The surface that this binder covers on YybR, a putative helix-turn-helix transcriptional regulator, has three parts: helices bearing aromatic and charged side chains, strands where valines lie beside an arginine, and a loop rich in proline and threonine. The binder is a helical miniprotein of 77 residues.

Target sequence: MTEGAQLTQAGNRASYEVFHTDCPARDVVDHVTSRWGVWVLIALRSDDLRFYELRESIKGISEKMLAQTLRALVQDGLVWRQVEPTTPPQVTYGLTEFGQDVGEPLTDLFDRITKRLPPRPTR

Starting binder sequence: MKSAYEQLYEFAEKNFPKELEEIKNKSPEEREELGEDFIDDLELLLEEGNVKVAKGFFYEIPPSFILAALLAIKERQ

Modelled complex:
């Protein structure tokens, strides 16, 4: 357990292409890890949601920030948006297959954090 | 001879006058940004004359975005 282990650690530190500003994935990672992007993705893991349902799920988000966040995630191919032109129309957001793949480790990340923290005082 | 656009605008004036005035006071660029995600859907409904469904958007999506989209549609013309 000598040179190979050290090389593996050094290779891991140097292997992340997202450290380069011209990395194709950089914008997507920035959106996924953005202040509100992570919460949108986690909220949509459980169900397809309408705009107001997302806003209620994500405490503190403004309508403008939610719309901007959804736009970026839709453009990234992580979130789909569907309008059913019924009366009244239904606008629904959900995770694409790619969005599910990204959302899974995000949920695990927050589960790992929650496991190590005491419950918050909420009353 | 009111167009679908004029019918929807009159609906907005009647039912969301405070929101409409707020959106009118924003810059064209801000209205485009706020309404960008709904412009294409709303424009299609108006082109089809489907004013009833278009009115429903005000109750599914916050009115500010729909009003911004409505005004942006006029500005793009």
């Amino acid at each position: 357990m000598t040179e190979g282990a050290q090389l593996t650690q050094a290779g891991n530190r140097a292997s992340y292409e997202v450290f380069h500003t011209d990395c194709p994935a950089r914008d997507v990672v920035d959106h996924v890890t953005s202040r509100w992007g992570v919460w949108v993705l986690i909220a949509l893991r459980s169900d397809d949601l309408r705009f107001y349902e997302l806003r209620e799920s994500i405490k503190g988000i403004s309508e403008k920030m939610l719309a901007q966040t959804l736009r970026a995630l839709v453009q990234d191919g992580l979130v789909w948006r569907q309008v059913e032109p019924t009366t009244p129309p239904q606008v629904t957001y959900g995770l694409t297959e790619f969005g599910q793949d990204v959302g899974e480790p995000l949920t695990d990340l927050f589960d790992r954090i929650t496991k190590r923290l005491p419950p918050r005082p909420t009353r | 001879m009111k167009s679908a656009y004029e019918q929807l605008y009159e609906f907005a004036e009647k039912n969301f006058p405070k929101e409409l005035e707020e959106i009118k006071n924003k810059s064209p660029e801000e209205r485009e940004e706020l309404g960008e995600d709904f412009i294409d859907d709303l424009e299609l409904l108006l082109e089809e004359g489907n004013v009833k469904v278009a009115k429903g958007f005000f109750y599914e999506i916050p009115p500010s975005f729909i009003l911004a989209a409505l005004l942006a549609i006029k500005e793009r013309q």

All structures here are predictions, and every effect on binding is computed from them rather than measured. Each variant carries mutations in the binder and is compared with the template, the best design so far.

## Variant 1: position 36

We mutate glutamate 36 to glutamine in helix 3. The glutamate lies against target Arg71 and forms a salt bridge with it. The predicted effect on binding is positive, and this variant becomes the template. Gln36 still rests on Arg71, while binder Glu33 takes up a salt bridge to it. Thinning the cluster of acids around one arginine may help, at least in this setting.

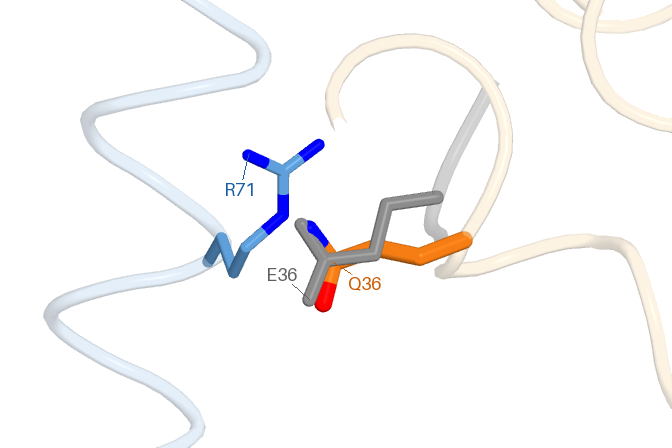
Glutamate 36 to glutamine beside target Arg71, with the old side chain gray, the new one orange and the target blue. Each close-up shows one of several predicted models, with close polar atoms joined by dashes; only those that persist from model to model count as bonds in the text.

## Variant 2: positions 38 and 60

This variant changes phenylalanine 38 to tryptophan and glutamate 60 to valine. Phe38, in a loop, touches target Arg81. Glu60, in helix 5, pairs with target Arg50, contacts Pro89, Gln90 and Val91, and hydrogen-bonds to the Val91 backbone.

Where both mutations are made, modelled affinity climbs, and both join the template. Yet Trp38 only grazes target Arg81 and Tyr93, and Val60 only brushes Phe51, Tyr52, Pro88, Pro89 and Val91. These contacts do not explain the gain, and neither mutation can be credited alone.

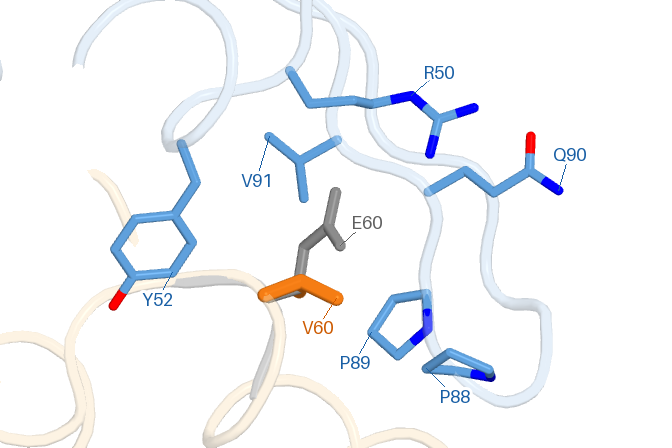
Glutamate 60 to valine, with target Arg50, Tyr52 and Pro88 through Val91.

## Variant 3: positions 41 and 62

We change aspartate 41 to serine and proline 62 to glycine. Asp41, in helix 4, pairs with target Arg81 and touches Val83; binder Pro62, in a loop, sits against target Phe51, Tyr52 and Glu63. Set against the template, this is predicted to be a far weaker binder, and it is dropped. No reliable bound arrangement emerges. Glycine may loosen the loop, but the two effects cannot be separated.

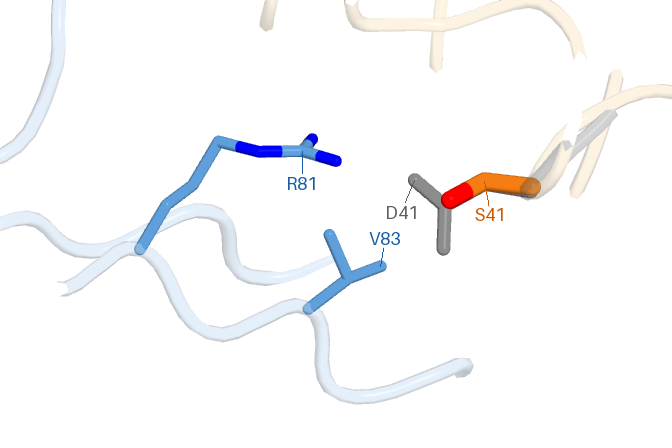
Aspartate 41 to serine, overlaid on the template's pose, with target Arg81 and Val83.

## Variant 4: position 52

Changing lysine 52 to glutamate reverses a charge in helix 5, where the lysine touches target Thr87. The mutation produces roughly equivalent predicted binding, so the template stands. Glu52 scarcely reaches Thr87, suggesting that this contact contributes little.

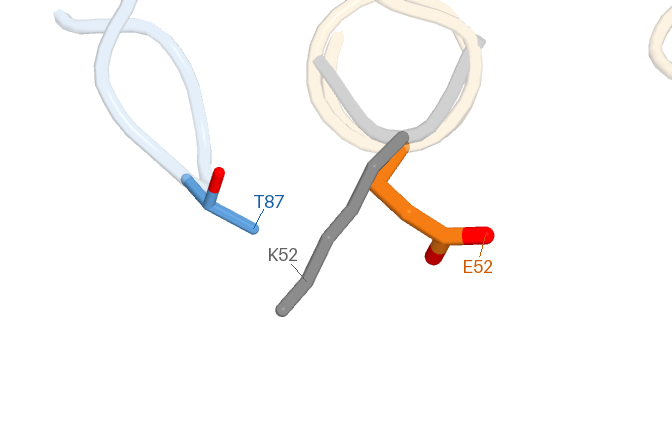
Lysine 52 to glutamate beside target Thr87.

## Variant 5: positions 53 and 62

Here we combine valine 53 to tyrosine with proline 62 to alanine. Val53, in helix 5, meets target Pro85, Thr86 and Pro89, while the binder's proline covers target Phe51, Tyr52 and Glu63. The computed effect is strongly negative, and neither mutation is kept. The binder cannot be placed with confidence. Tyrosine's bulk could be responsible, although this variant and variant 3 share the loss of Pro62.

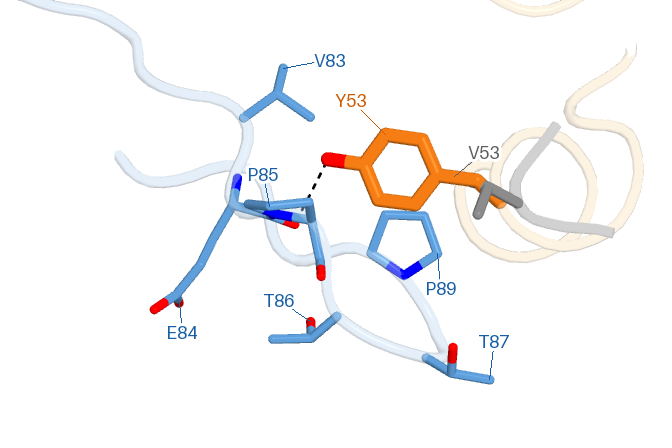
Valine 53 to tyrosine, with target Val83 through Thr87 and Pro89.

## Variant 6: position 61

We mutate isoleucine 61 to phenylalanine, at a loop position touching target Phe51 and Val91. Predicted affinity is about preserved, and the template is unchanged. The ring keeps both partners, while gains and losses of contact elsewhere may cancel. Either hydrophobic shape seems to fit.

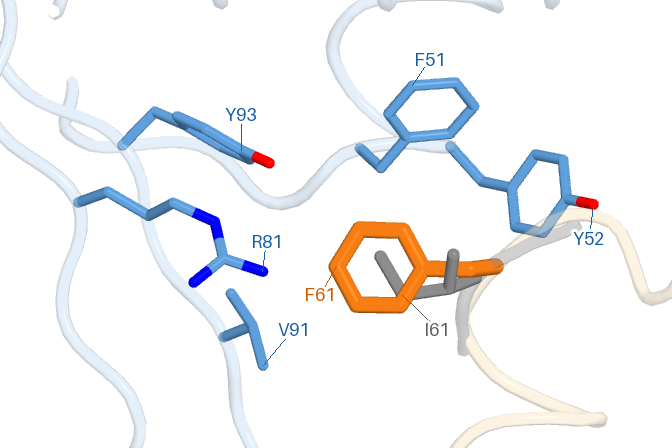
Isoleucine 61 to phenylalanine among target Phe51, Tyr52, Arg81, Val91 and Tyr93.

## Variant 7: position 41

Changing aspartate 41 to isoleucine replaces an acid that pairs with target Arg81 and touches Val83. The variant is predicted to be a stronger binder and becomes the template. Ile41 keeps the Val83 contact; binder Phe57 regains target Val91, and binder Val53 leaves target Thr86. A nonpolar partner for Val83 is apparently worth more than the salt bridge, perhaps because stripping water from a charge is costly.

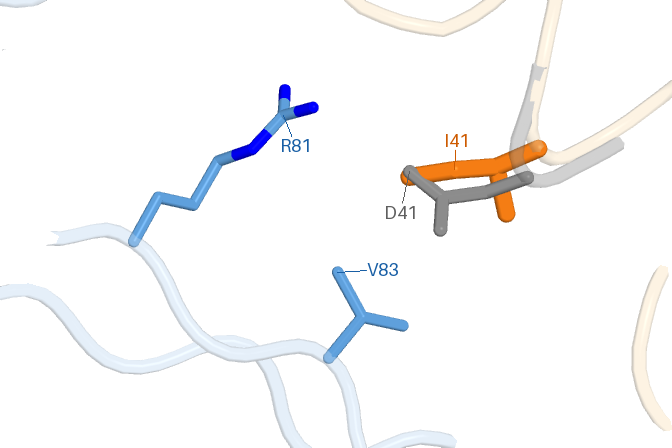
Aspartate 41 to isoleucine, with target Arg81 and Val83.

## Variant 8: position 33

We mutate glutamate 33 to leucine in helix 3. The glutamate hydrogen-bonds to target Gln68 and holds Arg71 through both a salt bridge and a backbone hydrogen bond. The mutation produces much looser predicted binding and is discarded. Only the backbone bond survives, so the likely cost is leucine's inability to satisfy these polar partners.

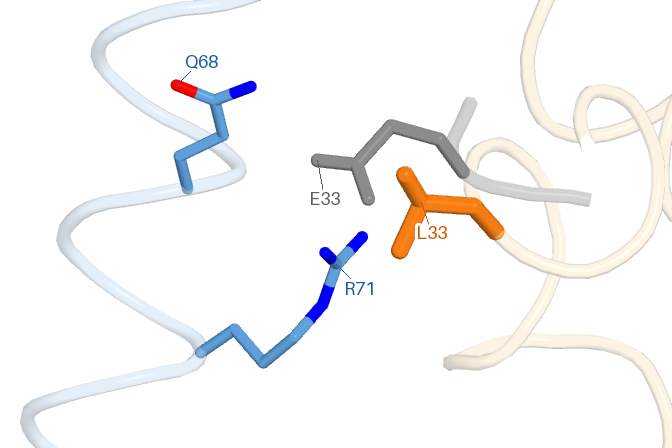
Glutamate 33 to leucine, with target Gln68 and Arg71.

## Variant 9: positions 33 and 36

This variant pairs glutamate 33 to glutamine with glutamine 36 to aspartate. Both original residues contact target Arg71, and the glutamate also reaches Gln68. The modelled effect is negative, and the template stays.

Gln33 retains only the backbone bond, and Asp36 hardly meets Arg71. Binder Asp37 gains a salt bridge to target Arg81, but binder Phe57 and Phe65 lose some packing. Moving the charge along the helix seems not to replace Glu33, though either mutation could contribute.

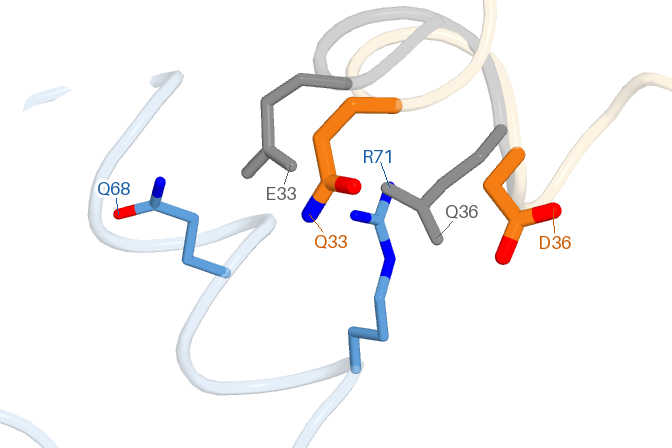
Glutamate 33 to glutamine and glutamine 36 to aspartate, with target Gln68 and Arg71.

## Variant 10: position 33

Changing glutamate 33 to histidine again replaces the partner of target Gln68 and Arg71. Predicted affinity falls, and glutamate is retained. His33 keeps the backbone bond and adds a hydrogen bond to Arg71, but lacks the salt bridge and the Gln68 bond. Binder Asp37 again pairs with target Arg81. Partial polar compensation may explain why histidine costs less than leucine.

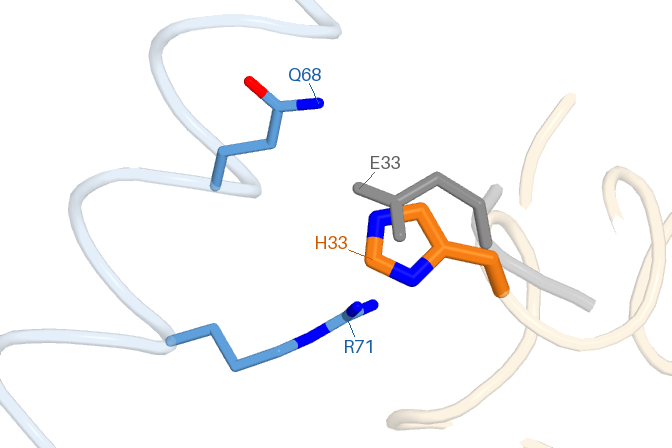
Glutamate 33 to histidine, with target Gln68 and Arg71.

## Variant 11: positions 7 and 36

We change glutamine 7 to lysine and glutamine 36 to glutamate. Gln7, in helix 1, has no persistent target contact; Gln36 rests on target Arg71. The variant is modelled as a roughly equivalent binder and is not adopted. Lys7 likewise finds no regular partner, while Glu36 takes the Arg71 salt bridge back from binder Glu33. The benefit in variant 1 may therefore depend on context.

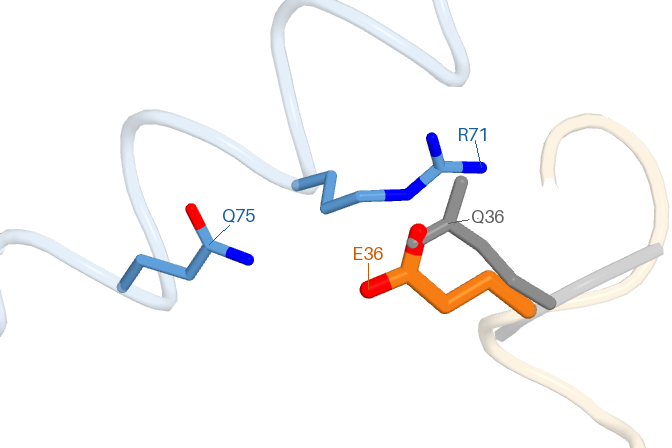
Glutamine 36 to glutamate, with target Arg71 and Gln75.

## Variant 12: position 37

We mutate aspartate 37 to threonine. This loop aspartate forms a salt bridge with target Arg71 and a backbone hydrogen bond to Arg81. The mutation produces far looser computed binding and is rejected. With no dependable pose to inspect, we can only infer that the short acid anchors the loop between the two arginines.

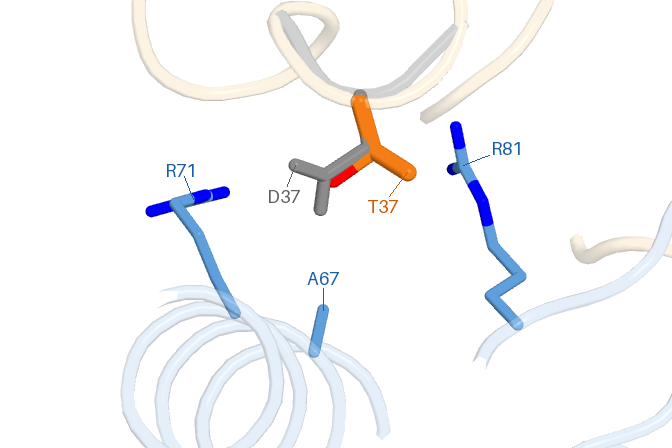
Aspartate 37 to threonine, overlaid on the template's pose, with target Ala67, Arg71 and Arg81.

## Variant 13: positions 36 and 53

Glutamine 36 to tyrosine and valine 53 to asparagine replace residues touching target Arg71 and Pro85, respectively. The predicted effect is strongly negative, leaving the template as it is. Both contacts persist, and Asn53 adds a hydrogen bond to the Pro85 backbone. However, binder Glu33 loses target Gln68, and binder Phe57 loses target Val91. Either added bulk or added polarity may shift the fit.

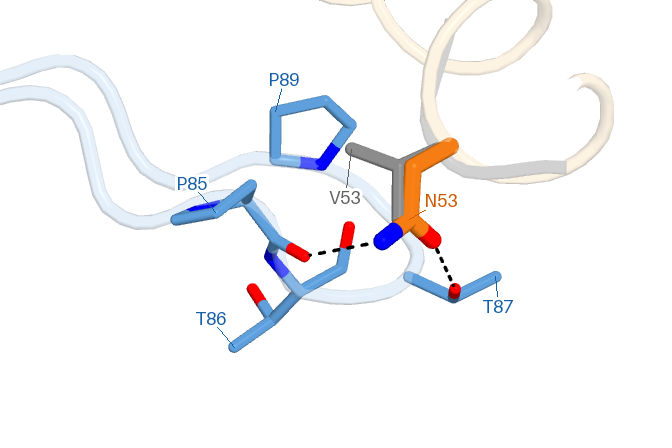
Valine 53 to asparagine, with target Pro85, Thr86, Thr87 and Pro89.

## Variant 14: positions 36 and 57

We combine glutamine 36 to alanine with phenylalanine 57 to leucine. Gln36 touches target Arg71, and Phe57, in binder helix 5, spans target Val83, Pro89 and Val91. Expected affinity drops, and neither is carried forward. Ala36 only skims Arg71, Leu57 reaches just Pro89, and binder Glu33 loses target Gln68. Reduced packing at either site could account for the decline.

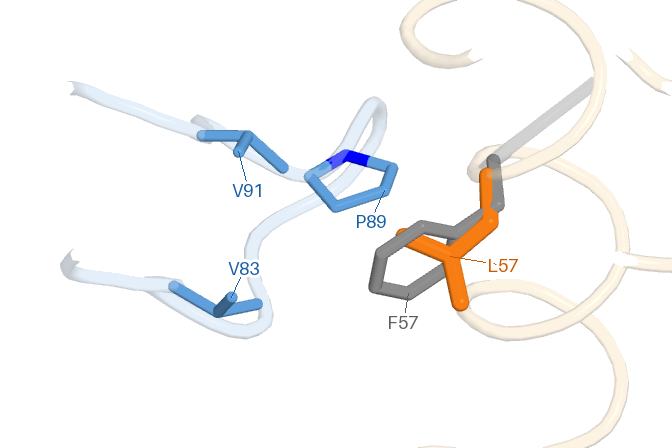
Phenylalanine 57 to leucine, with target Val83, Pro89 and Val91.

## Variant 15: position 41

Changing isoleucine 41 to glutamate alters the side chain resting on target Val83. This variant is predicted to be a weaker binder, so isoleucine stays. Glu41 touches Val83 without pairing with Arg81; binder Glu33 loses its salt bridge, and binder Phe57 loses target Val91. As in variant 7, the site appears to prefer a hydrophobic residue to an acid.

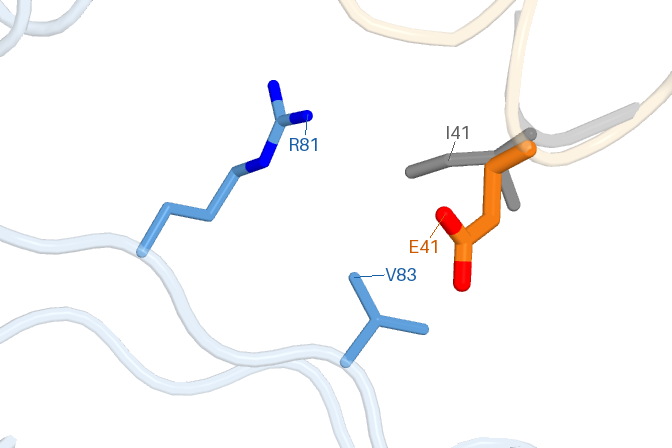
Isoleucine 41 to glutamate, with target Arg81 and Val83.

## Variant 16: position 65

We mutate phenylalanine 65 to glutamate in helix 6, where the ring lies against target Phe51, Glu63 and Ala67. This produces much looser modelled binding and is set aside. The complex has no trustworthy geometry. Glutamate probably both removes aromatic packing and brings a like charge toward target Glu63.

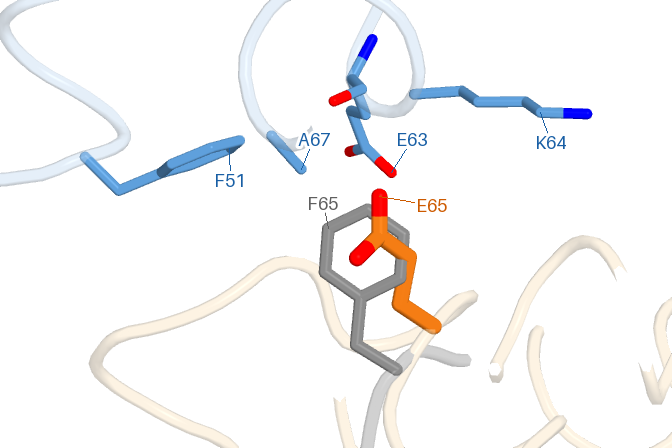
Phenylalanine 65 to glutamate, with target Phe51, Glu63, Lys64 and Ala67.

## Variant 17: position 62

Changing proline 62 to valine replaces the ring that meets target Phe51, Tyr52 and Glu63. Predicted affinity falls sharply, and proline remains. Val62 still touches Phe51 and Glu63 and makes a backbone hydrogen bond to Tyr52, but no longer packs against that tyrosine. Binder Glu33 also loses target Gln68. This single mutation suggests that proline's shape and rigidity matter, consistent with variants 3 and 5.

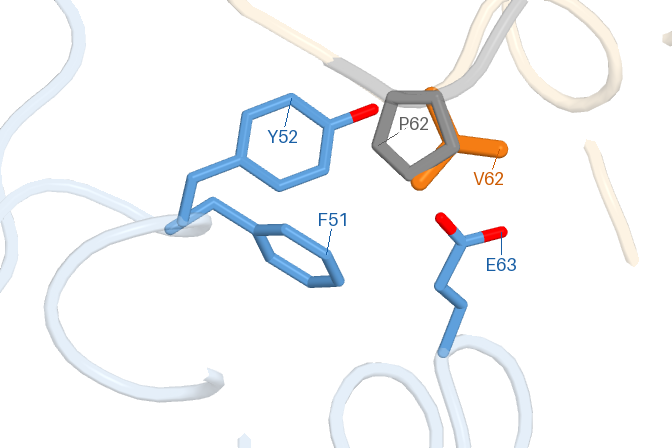
Proline 62 to valine, with target Phe51, Tyr52 and Glu63.

## What the target wants

The best design is variant 7, predicted to bind far better than the start, with a confidently modelled interface. It carries glutamate 36 to glutamine, phenylalanine 38 to tryptophan, aspartate 41 to isoleucine and glutamate 60 to valine.

Final binder sequence: MKSAYEQLYEFAEKNFPKELEEIKNKSPEEREELGQDWIDILELLLEEGNVKVAKGFFYVIPPSFILAALLAIKERQ

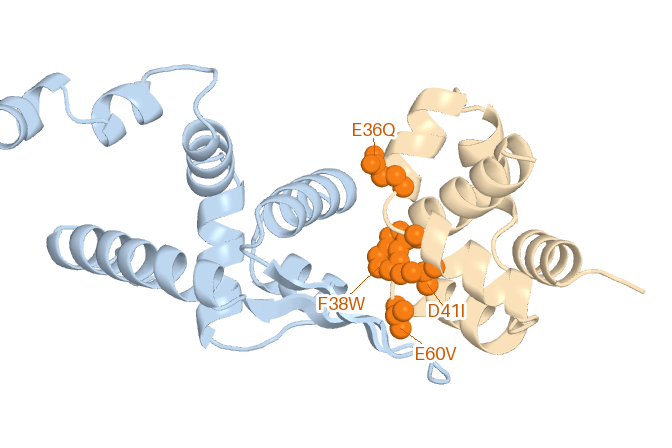
The final complex, with the target pale blue, the binder pale orange and side chains that differ from the start as orange spheres.

The predictions favor acids at binder positions 33 and 37, facing target Arg71, with Glu33 also reaching target Gln68. Over the target's strands they favor nonpolar packing: Ile41 on Val83, and probably a large ring at 57. Binder Trp38 settles against target Arg81 and Val91, though its separate contribution is unknown. Around target Phe51, they favor proline at 62, phenylalanine at 65, and isoleucine or phenylalanine at 61.

Binder position 52 tolerates either charge, and 36 appears to accept glutamine or glutamate in the final setting. The predictions argue against removing the acids at 33 and 37, replacing Pro62, or putting an acid at 41 or 65.